# Antibody replacements against a conserved repeat domain protein

The target is a conserved repeat domain protein from Saprospira grandis.

Target sequence (residues carry no prefix): MQDSSIVVKMEKPRNAAAPTAFTPNNDGNNDRFFIQGDEKVEQVLVFRVYDRWGELVYEGVDLDPNDPQQGWDGSFKGKPMNSGVYAWYAEVLYIDGETAVIKGAVNLLR

Starting antibody Fv (heavy chain H:, light chain L:, each numbered sequentially): VH: QVQLVQSGAEVKKPGASVKVSCKASGYTFTDYDMHWVRQAPGQGLEWMGEIETETGETNYNEKFKSRVTMTRDTSTSTVYMELSSLRSEDTAVYYCARAKEIAGPDLWGQGTTVTVSS VL: DIQMTQSPSSLSASVGDRVTITCRASQGIFFLSAWYQQKPGKAPKLLIYSDDYLQTGVPSRFSGSGSGTDFTFTISSLQPEDIATYYCQQRQSRQLTFGQGTKLEIK

Predicted starting complex, target first:
């Protein structure tokens, strides 16, 4: 549970997470927003990103973790999205067969 | 102090229009979008729409789209909501509320009572 | 259009009780639900956002849970100042809708 400005929570033997920012400017660095995980994460069952209006701007299903090509490039219907904060949601499958929902926000920086 | 201060109560006849203002202070106005939510006496909350304060782009509830106009003035940090062709069922308290990112509206104005009576 | 069906419409409970209010969405809501408290004569106040995040300054006895279509709001130990009407809210697909509200009274 988090309700303060500073909380450190350490004990995730099956870590899956996503960056808090990315820069989709085609320089080869941080151009894609994707789910990352340790060796316990088997698959990303669903990965979604929403804009400020609550519109779905990216969805992936049955993705591999740690694969930038299986992530969001900051565009929607062929148009680059504006800089700003986007919501994301993912369901991950662990190698023991259990699943978890993870979610957060990401800053698209141009 | 961070706050939203709305214009005063209005009494209107059916068929008239009302324009409610909402002045923001204590924060960077264009960092937050503004929502309008109304509440009829004894009833629940009804979302009317939102305006992106930086650009003026709007997103209205379809129920009100033909009668509502939201505008903003960045030089005065003020948002306006105008509702036309008023009916008695538009009698309500009208709230402005700011929101940033994916969180719902987190700071609300004090409300403006609009009474529509013949 | 995403409907939010909130239950119960009213309830009475004693100080110290655990209180649970539910909302069901007509289609899946992913990350974009919230809960509000409204005391008589006052504007609503945000308590829980993004399904289960506690807003700054809100007492820890308030919590949210759930995902998809079923969401739950809980007061772990009811206090006298918690007399209010509570609303769930969703914000997805350019649509923001509230549940119809739950009026909470103290016995």
């Amino acid at each position: 549970m988090q309700d303060s400005s500073i909380v450190v929570k350490m004990e995730k033997p099956r870590n899956a997470a996503a960056p808090t920012a990315f820069t989709p400017n085609n320089d080869g660095n941080n151009d894609r927003f994707f789910i990352q995980g340790d060796e316990k994460v088997e698959q990303v069952l669903v990965f979604r990103v929403y804009d400020r209006w609550g519109e779905l701007v990216y969805e992936g299903v049955d993705l591999d973790p740690n694969d930038p090509q299986q992530g969001w490039d900051g565009s929607f219907k062929g148009k680059p999205m504006n800089s700003g904060v986007y919501a994301w949601y993912a369901e991950v499958l662990y190698i023991d067969g259990e699943t978890a929902v993870i979610k957060g926000a990401v800053n698209l920086l141009r | 102090q961070v706050q939203l201060v709305q214009s005063g109560a209005e009494v209107k006849k059916p068929g008239a229009s009302v324009k409610v203002s909402c002045k923001a202070s204590g924060y960077t106005f264009t960092d937050y979008d503004m929502h309008w939510v109304r509440q009829a006496p004894g009833q629940g909350l009804e979302w009317m729409g939102e305006i992106e304060t930086e650009t003026g782009e709007t997103n209205y509830n379809e129920k009100f789209k033909s009668r509502v106009t939201m505008t903003r003035d960045t030089s005065t940090s003020t948002v306006y909501m105008e509702l036309s062709s008023l009916r008695s069922e538009d009698t309500a308290v009208y709230y402005c509320a700011r929101a940033k990112e994916i969180a719902g509206p987190d700071l609300w104005g004090q409300g403006t009572t609009v009474t529509v009576s013949s | 259009d995403i409907q939010m069906t909130q239950s119960p419409s009213s309830l009475s409970a004693s100080v110290g009780d655990r209180v649970t209010i539910t909302c069901r969405a007509s289609q899946g809501i992913f990350f974009l639900s919230a809960w509000y408290q409204q005391k008589p004569g006052k504007a609503p106040k945000l308590l829980i956002y993004s399904d289960d995040y506690l807003q700054t300054g809100v007492p820890s006895r308030f919590s949210g849970s759930g995902s998809g279509t079923d969401f739950t709001f809980t007061i772990s130990s009811l206090q006298p100042e918690d007399i209010a009407t509570y609303y769930c809210q969703q914000r997805q697909s350019r649509q923001l809708t509230f549940g119809q509200g739950t009026k909470l009274e103290i016995k």

None of these binders has been made or tested, so every structure and binding effect here is a prediction.

## Mutant 1

Problem: Imagine the starting design with only H:I102V. How does its predicted affinity compare?

Solution: It is higher. The starting design has no reliable modelled pose, whereas the mutant settles with H:Val102, in CDR-H3, against the target's Arg52. Valine is one carbon shorter than isoleucine and may fit more easily beside the arginine. This becomes the best design so far.

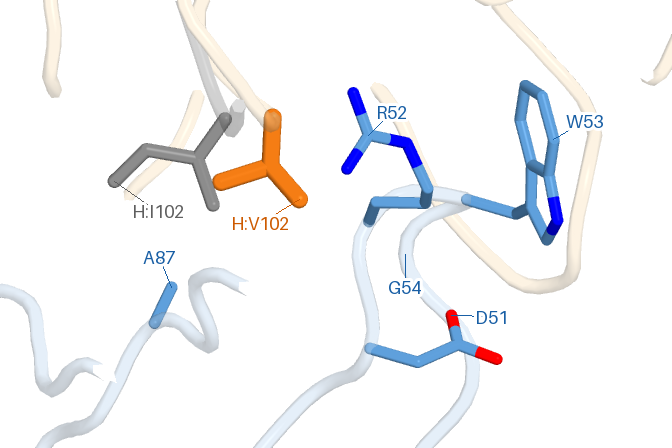
H:I102V near Arg52, Trp53 and Ala87, with the old side chain gray, the new one orange and target residues blue. Throughout, dashed lines are the polar contacts of just the one model drawn; a bond that most other predictions lack is treated as absent in the text.

## Mutant 2

Problem: Is L:Y53D + L:Q92Y a predicted gain, loss or neutral change for binding?

Solution: A gain. Before, L:Tyr53 in CDR-L2 rests against Lys103, and L:Gln92 in CDR-L3 grazes Gly54. Neither new residue makes a lasting contact, so contacts do not explain the result. An aspartate near a lysine could offer favorable charge, but the pair cannot be separated. Both replacements are carried forward.

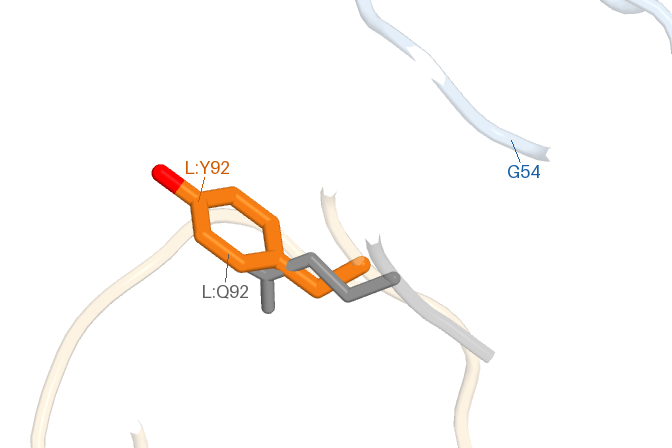
L:Q92Y beside the target's Gly54.

## Mutant 3

Problem: Does H:E50L + L:R94Y weaken the predicted hold on the target?

Solution: Yes, greatly. In the best design so far, H:Glu50 in CDR-H2 lies against Trp53, while L:Arg94 in CDR-L3 touches Trp53 and Glu55. The mutant has no dependable pose. Removing two charges around the tryptophan, including a positive one beside Glu55, may upset this pocket. Neither replacement is kept.

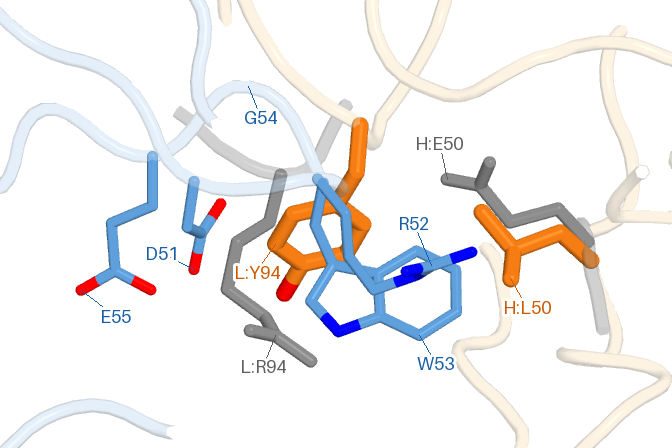
L:R94Y and H:E50L laid onto the earlier pose, near Arg52, Trp53 and Glu55.

## Mutant 4

Problem: Suppose the best design so far receives H:E50Q + L:Q95V. Where does its predicted affinity stand?

Solution: Lower. H:Gln50 meets Trp53 just as the glutamate does, and L:95 in CDR-L3 has no steady target contact as either residue. The contacts leave the drop unexplained; the lost charge or a change in loop shape could be responsible. The pair is dropped.

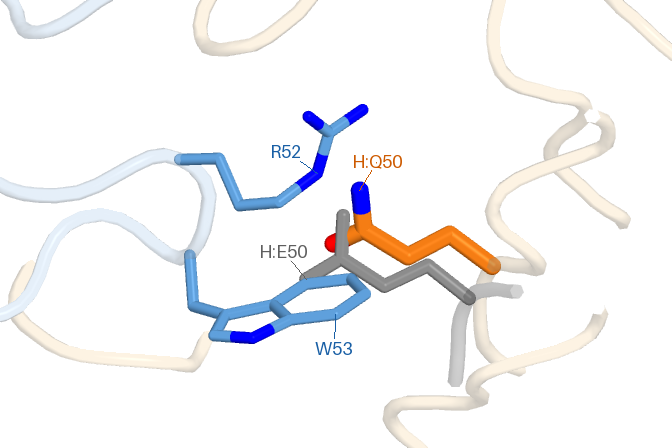
H:E50Q beside Arg52 and Trp53.

## Mutant 5

Problem: Label L:R91L as a gain, loss or neutral change in predicted binding.

Solution: A large loss. L:Arg91 in CDR-L3 leans on Trp53 and hydrogen-bonds to its backbone. A leucine side chain cannot make that bond, and no convincing pose emerges. With its present neighbors, the arginine seems to help anchor the binder, and it stays.

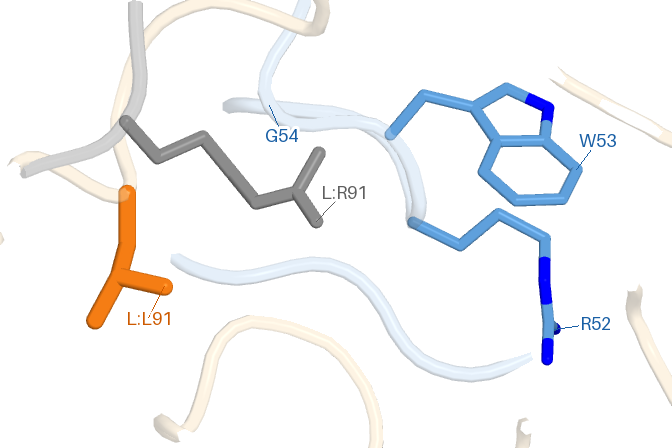
L:R91L laid onto the earlier pose, near Arg52, Trp53 and Gly54.

## Mutant 6

Problem: Is the modelled grip reduced by H:I51F + H:V102Y?

Solution: Yes. H:Val102 nestles against Arg52 and Ala87; the tyrosine keeps Ala87 and reaches Val85 and Ala105, but leaves Arg52. H:51 in CDR-H2 makes no stable target contact either way. The larger ring may suit the site less well, or the phenylalanine may disturb its own loop. Both are discarded.

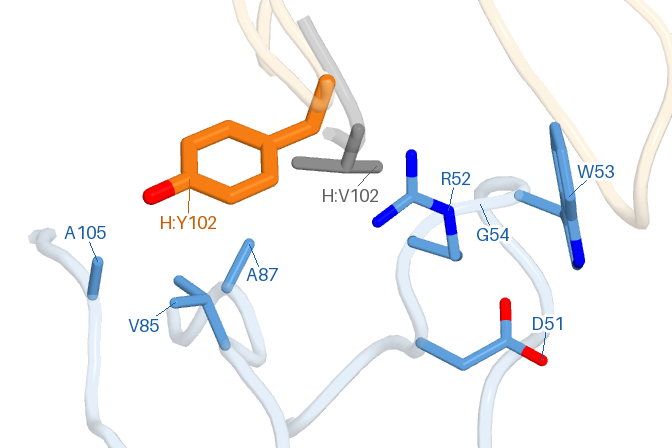
H:V102Y among Arg52, Val85, Ala87 and Ala105.

## Mutant 7

Problem: Picture a version differing from the best design so far only by L:F31Y. How does its expected affinity compare?

Solution: It is lower. L:Phe31 in CDR-L1 sits on a patch formed by Tyr50, Ala87, Trp88 and Tyr89, and the tyrosine retains only Tyr89. The added hydroxyl probably cannot be accommodated on this largely hydrophobic surface, displacing the ring. Phenylalanine stays.

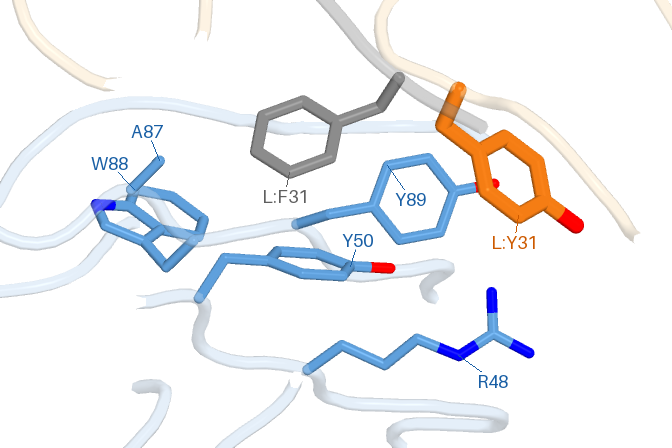
L:F31Y near Tyr50, Ala87, Trp88 and Tyr89.

## Mutant 8

Problem: Gain, loss or neutral: what is predicted for H:E52Y + L:F30S?

Solution: A gain. In CDR-H2, H:Tyr52 gives up the glutamate's salt bridge with Arg52 but still lies against Arg52 and Trp53. An aromatic ring can pair well with both. In CDR-L1, a phenylalanine with no steady target contact becomes L:Ser30, which brushes Tyr89. Either replacement could contribute, and both enter the best design so far.

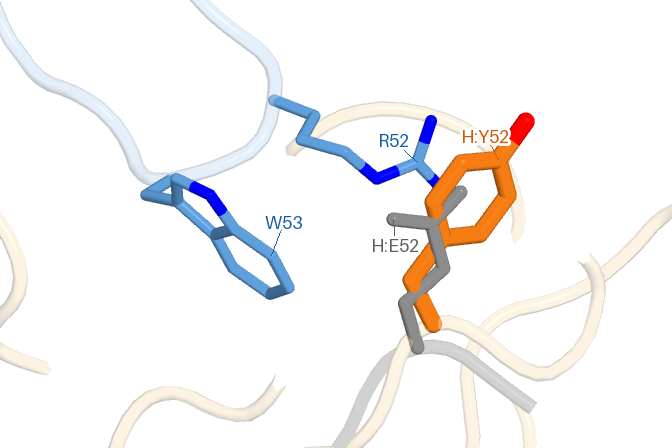
H:E52Y beside Arg52 and Trp53.

## Mutant 9

Problem: Does H:E101G + L:R91L loosen the predicted hold?

Solution: No, it becomes firmer. L:Leu91 loses the arginine's hydrogen bond and only skims Trp53 and Gly54. In CDR-H3, H:Glu101 rests on Val85, whereas the glycine just grazes Val85 and Arg52. Elsewhere, L:Ile29 leaves Tyr50 and Gly54, but Tyr50 gains a hydrogen bond from L:Ser30 and packing from L:Leu32 and L:Tyr92.

The binder appears to reseat around Tyr50. Since L:R91L alone is harmful in mutant 5, its effect likely depends on H:Gly101, the replacements from mutant 8, or both. The pair is carried forward.

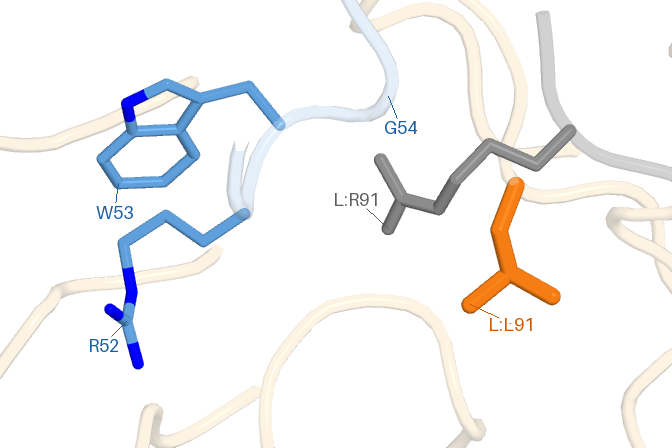
L:R91L near Arg52, Trp53 and Gly54.

## Mutant 10

Problem: If H:P105L is the only change to the best design so far, what happens to predicted affinity?

Solution: It falls sharply, and the pose becomes uncertain. H:Pro105 in CDR-H3 has no persistent target contact, so the effect is probably indirect: proline restricts the backbone and may hold the loop in shape. It is retained.

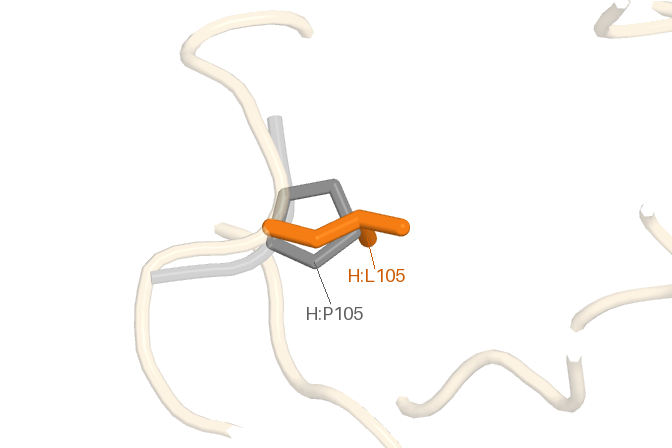
H:P105L laid onto the earlier pose, with no target residue close enough to draw.

## Mutant 11

Problem: Classify H:G104N + L:S93N as a predicted gain, loss or neutral change.

Solution: A loss. L:Ser93 in CDR-L3 makes a backbone hydrogen bond with Gly54 and another hydrogen bond with Glu55; asparagine keeps only the first. H:104 in CDR-H3 has no steady target contact before or after. H:Tyr52 also slips off Trp53, and L:Ser30 and L:Tyr92 lose Tyr50. Serine's short reach may suit Glu55 better, though either replacement could cause the shift. Neither is adopted.

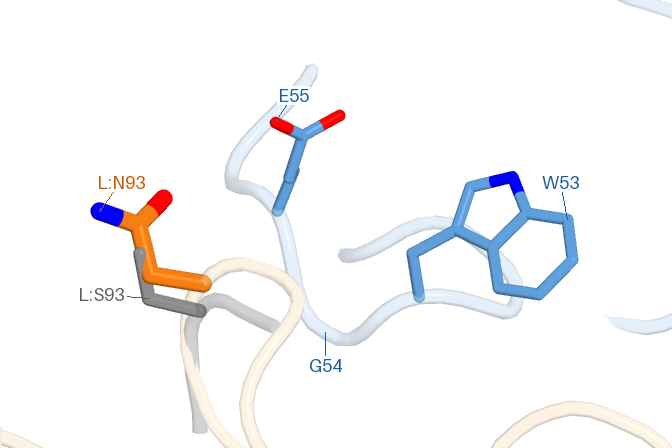
L:S93N near Trp53, Gly54 and Glu55.

## Mutant 12

Problem: Is the computed hold diminished by L:S93R + L:R94N?

Solution: Yes, severely, leaving no trustworthy pose. In the best design so far, L:Ser93 bonds with Gly54 and Glu55, while L:Arg94 pairs backbone to backbone with Trp53, presses on Trp53 and Glu55, and forms a salt bridge with Glu55. Moving the arginine one place preserves net charge but presumably spoils this geometry. The pair is rejected.

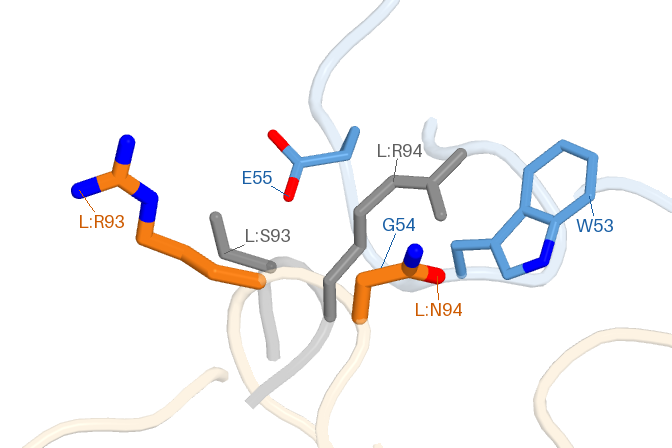
L:R94N and L:S93R near Trp53, Gly54 and Glu55.

## Mutant 13

Problem: Imagine adding H:A103G + L:S93N to the best design so far. How does predicted affinity compare?

Solution: It is lower. H:103 in CDR-H3 makes no lasting target contact in either form. L:Asn93 again keeps the Gly54 bond and loses Glu55, while L:Ser30 and L:Tyr92 lose Tyr50. New packing, by L:Ile29 on Tyr50 and L:Leu91 on Trp53 and Gly54, apparently does not compensate. The echo of mutant 11 points toward L:S93N, though it is never tried alone. Both are set aside.

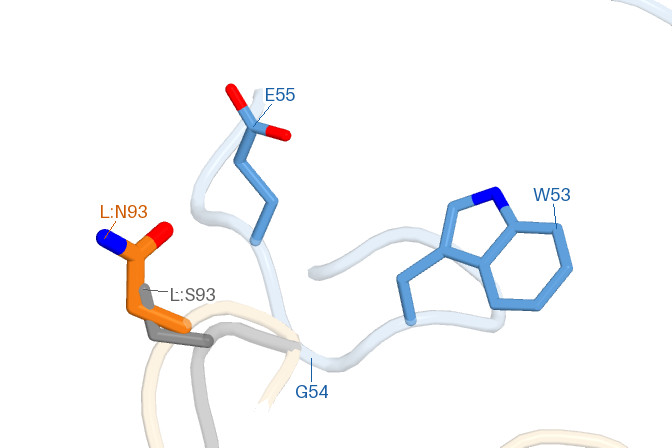
L:S93N beside Trp53, Gly54 and Glu55.

## Mutant 14

Problem: Does L:Q95V count as a gain, loss or neutral change in modelled binding?

Solution: A large loss. Neither residue touches the target steadily, yet L:Ser93 loses its bond to Glu55, and L:Ser30 and L:Tyr92 part from Tyr50. The glutamine may support the shape of CDR-L3 in a way that branched, nonpolar valine cannot, which would also fit mutant 4. L:Gln95 stays.

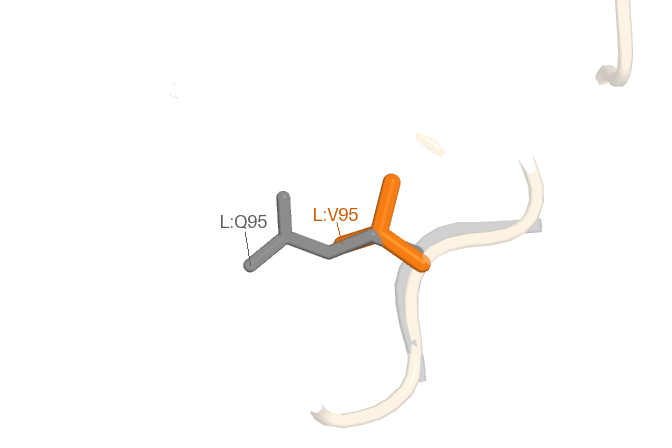
L:Q95V, with no target residue near enough to show.

## Mutant 15

Problem: Does H:Y52D + L:Y92Q reduce the predicted hold?

Solution: Yes, by a wide margin. H:Asp52 keeps the contacts with Arg52 and Trp53 and adds a salt bridge to Arg52. L:Gln92 gives up the tyrosine's packing on Tyr50 and merely brushes Gly54. L:Leu91 moves onto Trp53 and Gly54, but the L:Ser30 bond to Tyr50 and the L:Ser93 bond to Glu55 disappear. As mutant 8 also suggests, a salt bridge from H:52 need not mean a better design. Both tyrosines remain.

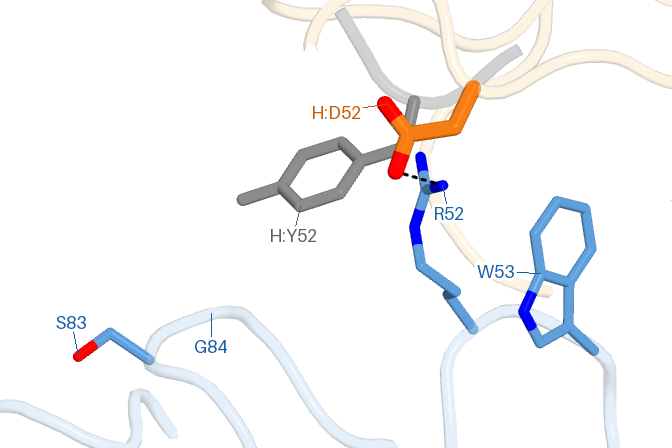
H:Y52D near Arg52 and Trp53.

## Mutant 16

Problem: Consider the best design so far with H:D33L + L:L91E. What is expected of its affinity?

Solution: It is much lower, with no reliable pose. H:Asp33 in CDR-H1 forms a salt bridge with Arg52, which leucine cannot do. Glutamate also brings a negative charge to where L:Leu91 lightly touches Trp53 and Gly54. Either change could be costly, and neither is kept.

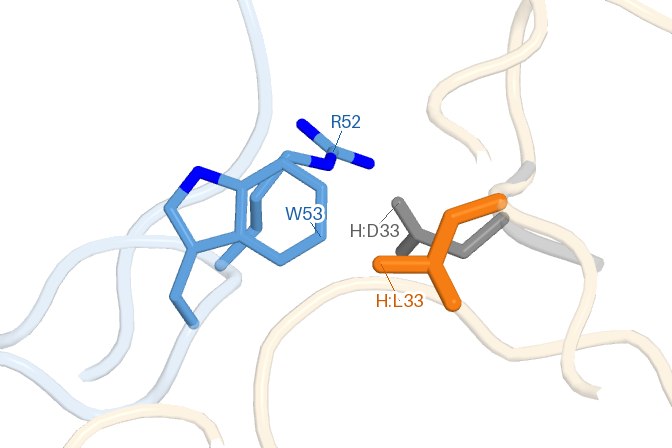
H:D33L laid onto the earlier pose, near Arg52 and Trp53.

## Mutant 17

Problem: Label H:T55D + H:G104D as a gain, loss or neutral change in predicted binding.

Solution: A large loss. Neither H:55 in CDR-H2 nor H:104 in CDR-H3 holds a steady target contact, before or after. H:Val102 gains Ala87 and L:Leu91 gains Gly54, but L:Ser30 and L:Tyr92 lose Tyr50, and L:Ser93 loses Glu55. Added negative charge or the loss of glycine's flexibility may shift the binder. The pair is dropped.

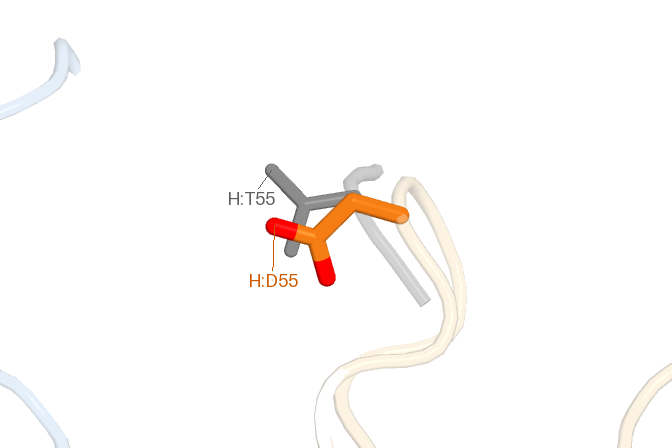
H:T55D, with no target residue within drawing range.

## Mutant 18

Problem: Is the modelled hold weakened by H:E57A + H:K100S?

Solution: Yes, greatly, and the pose is left unresolved. In the best design so far, H:Glu57 in CDR-H2 flanks Trp53, and H:Lys100 in CDR-H3 grazes Val85. Shortening both removes charges and may leave the tryptophan less enclosed, though their effects cannot be told apart. Neither is carried forward.

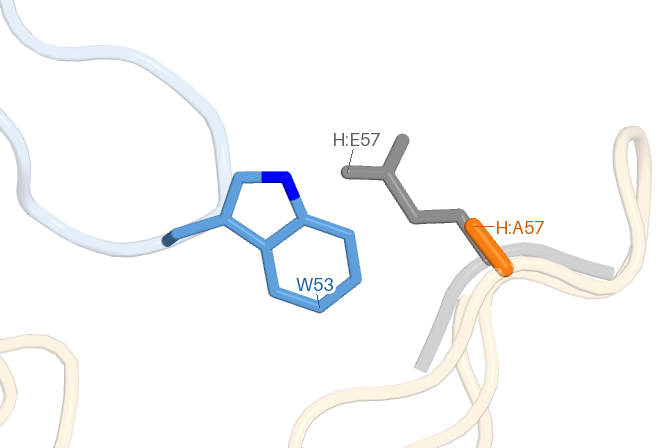
H:E57A laid onto the earlier pose, beside Trp53.

## What the target wants from a binder

The overall best is mutant 9, carrying H:E52Y + H:E101G + H:I102V + L:F30S + L:Y53D + L:R91L + L:Q92Y. It is predicted to bind far better than the starting design, with moderate confidence in its interface.

Final sequences: VH: QVQLVQSGAEVKKPGASVKVSCKASGYTFTDYDMHWVRQAPGQGLEWMGEIYTETGETNYNEKFKSRVTMTRDTSTSTVYMELSSLRSEDTAVYYCARAKGVAGPDLWGQGTTVTVSS VL: DIQMTQSPSSLSASVGDRVTITCRASQGISFLSAWYQQKPGKAPKLLIYSDDDLQTGVPSRFSGSGSGTDFTFTISSLQPEDIATYYCQQLYSRQLTFGQGTKLEIK

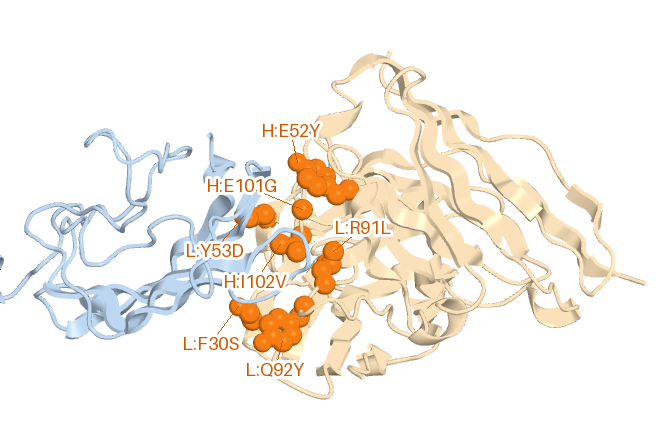
The whole final complex, with the target pale blue, the binder pale orange and side chains that differ from the start as orange spheres.

The predictions favor enclosing the target's loop from Arg52 to Glu55. Arg52 takes an acidic partner in H:Asp33 and an aromatic one in H:Tyr52. Trp53 is surrounded by that tyrosine, H:Glu50, H:Glu57, H:Asn59 and L:Arg94. L:Ser93 and L:Arg94 pair with the loop's backbone and offer Glu55 a small hydroxyl group and a positive charge.

On the neighboring strands, the predictions favor a plain aromatic ring, L:Phe31, against Tyr50, Trp88, Tyr89 and Lys103. Tyr50 also takes a hydrogen bond from L:Ser30 and packing from L:Leu32 and L:Tyr92. Lys103 is met by the acidic L:Asp52 and L:Asp53, and by a backbone-mediated hydrogen bond with L:Ser50. Compact valine is preferred at H:102.

The predictions argue against adding a hydroxyl to L:Phe31, enlarging L:Ser93 or stripping the charged residues around Arg52 and Trp53, although much of this evidence comes from paired replacements. They also favor preserving H:Pro105 and L:Gln95, which matter without steadily touching the target, and judging L:91 together with the residues around it.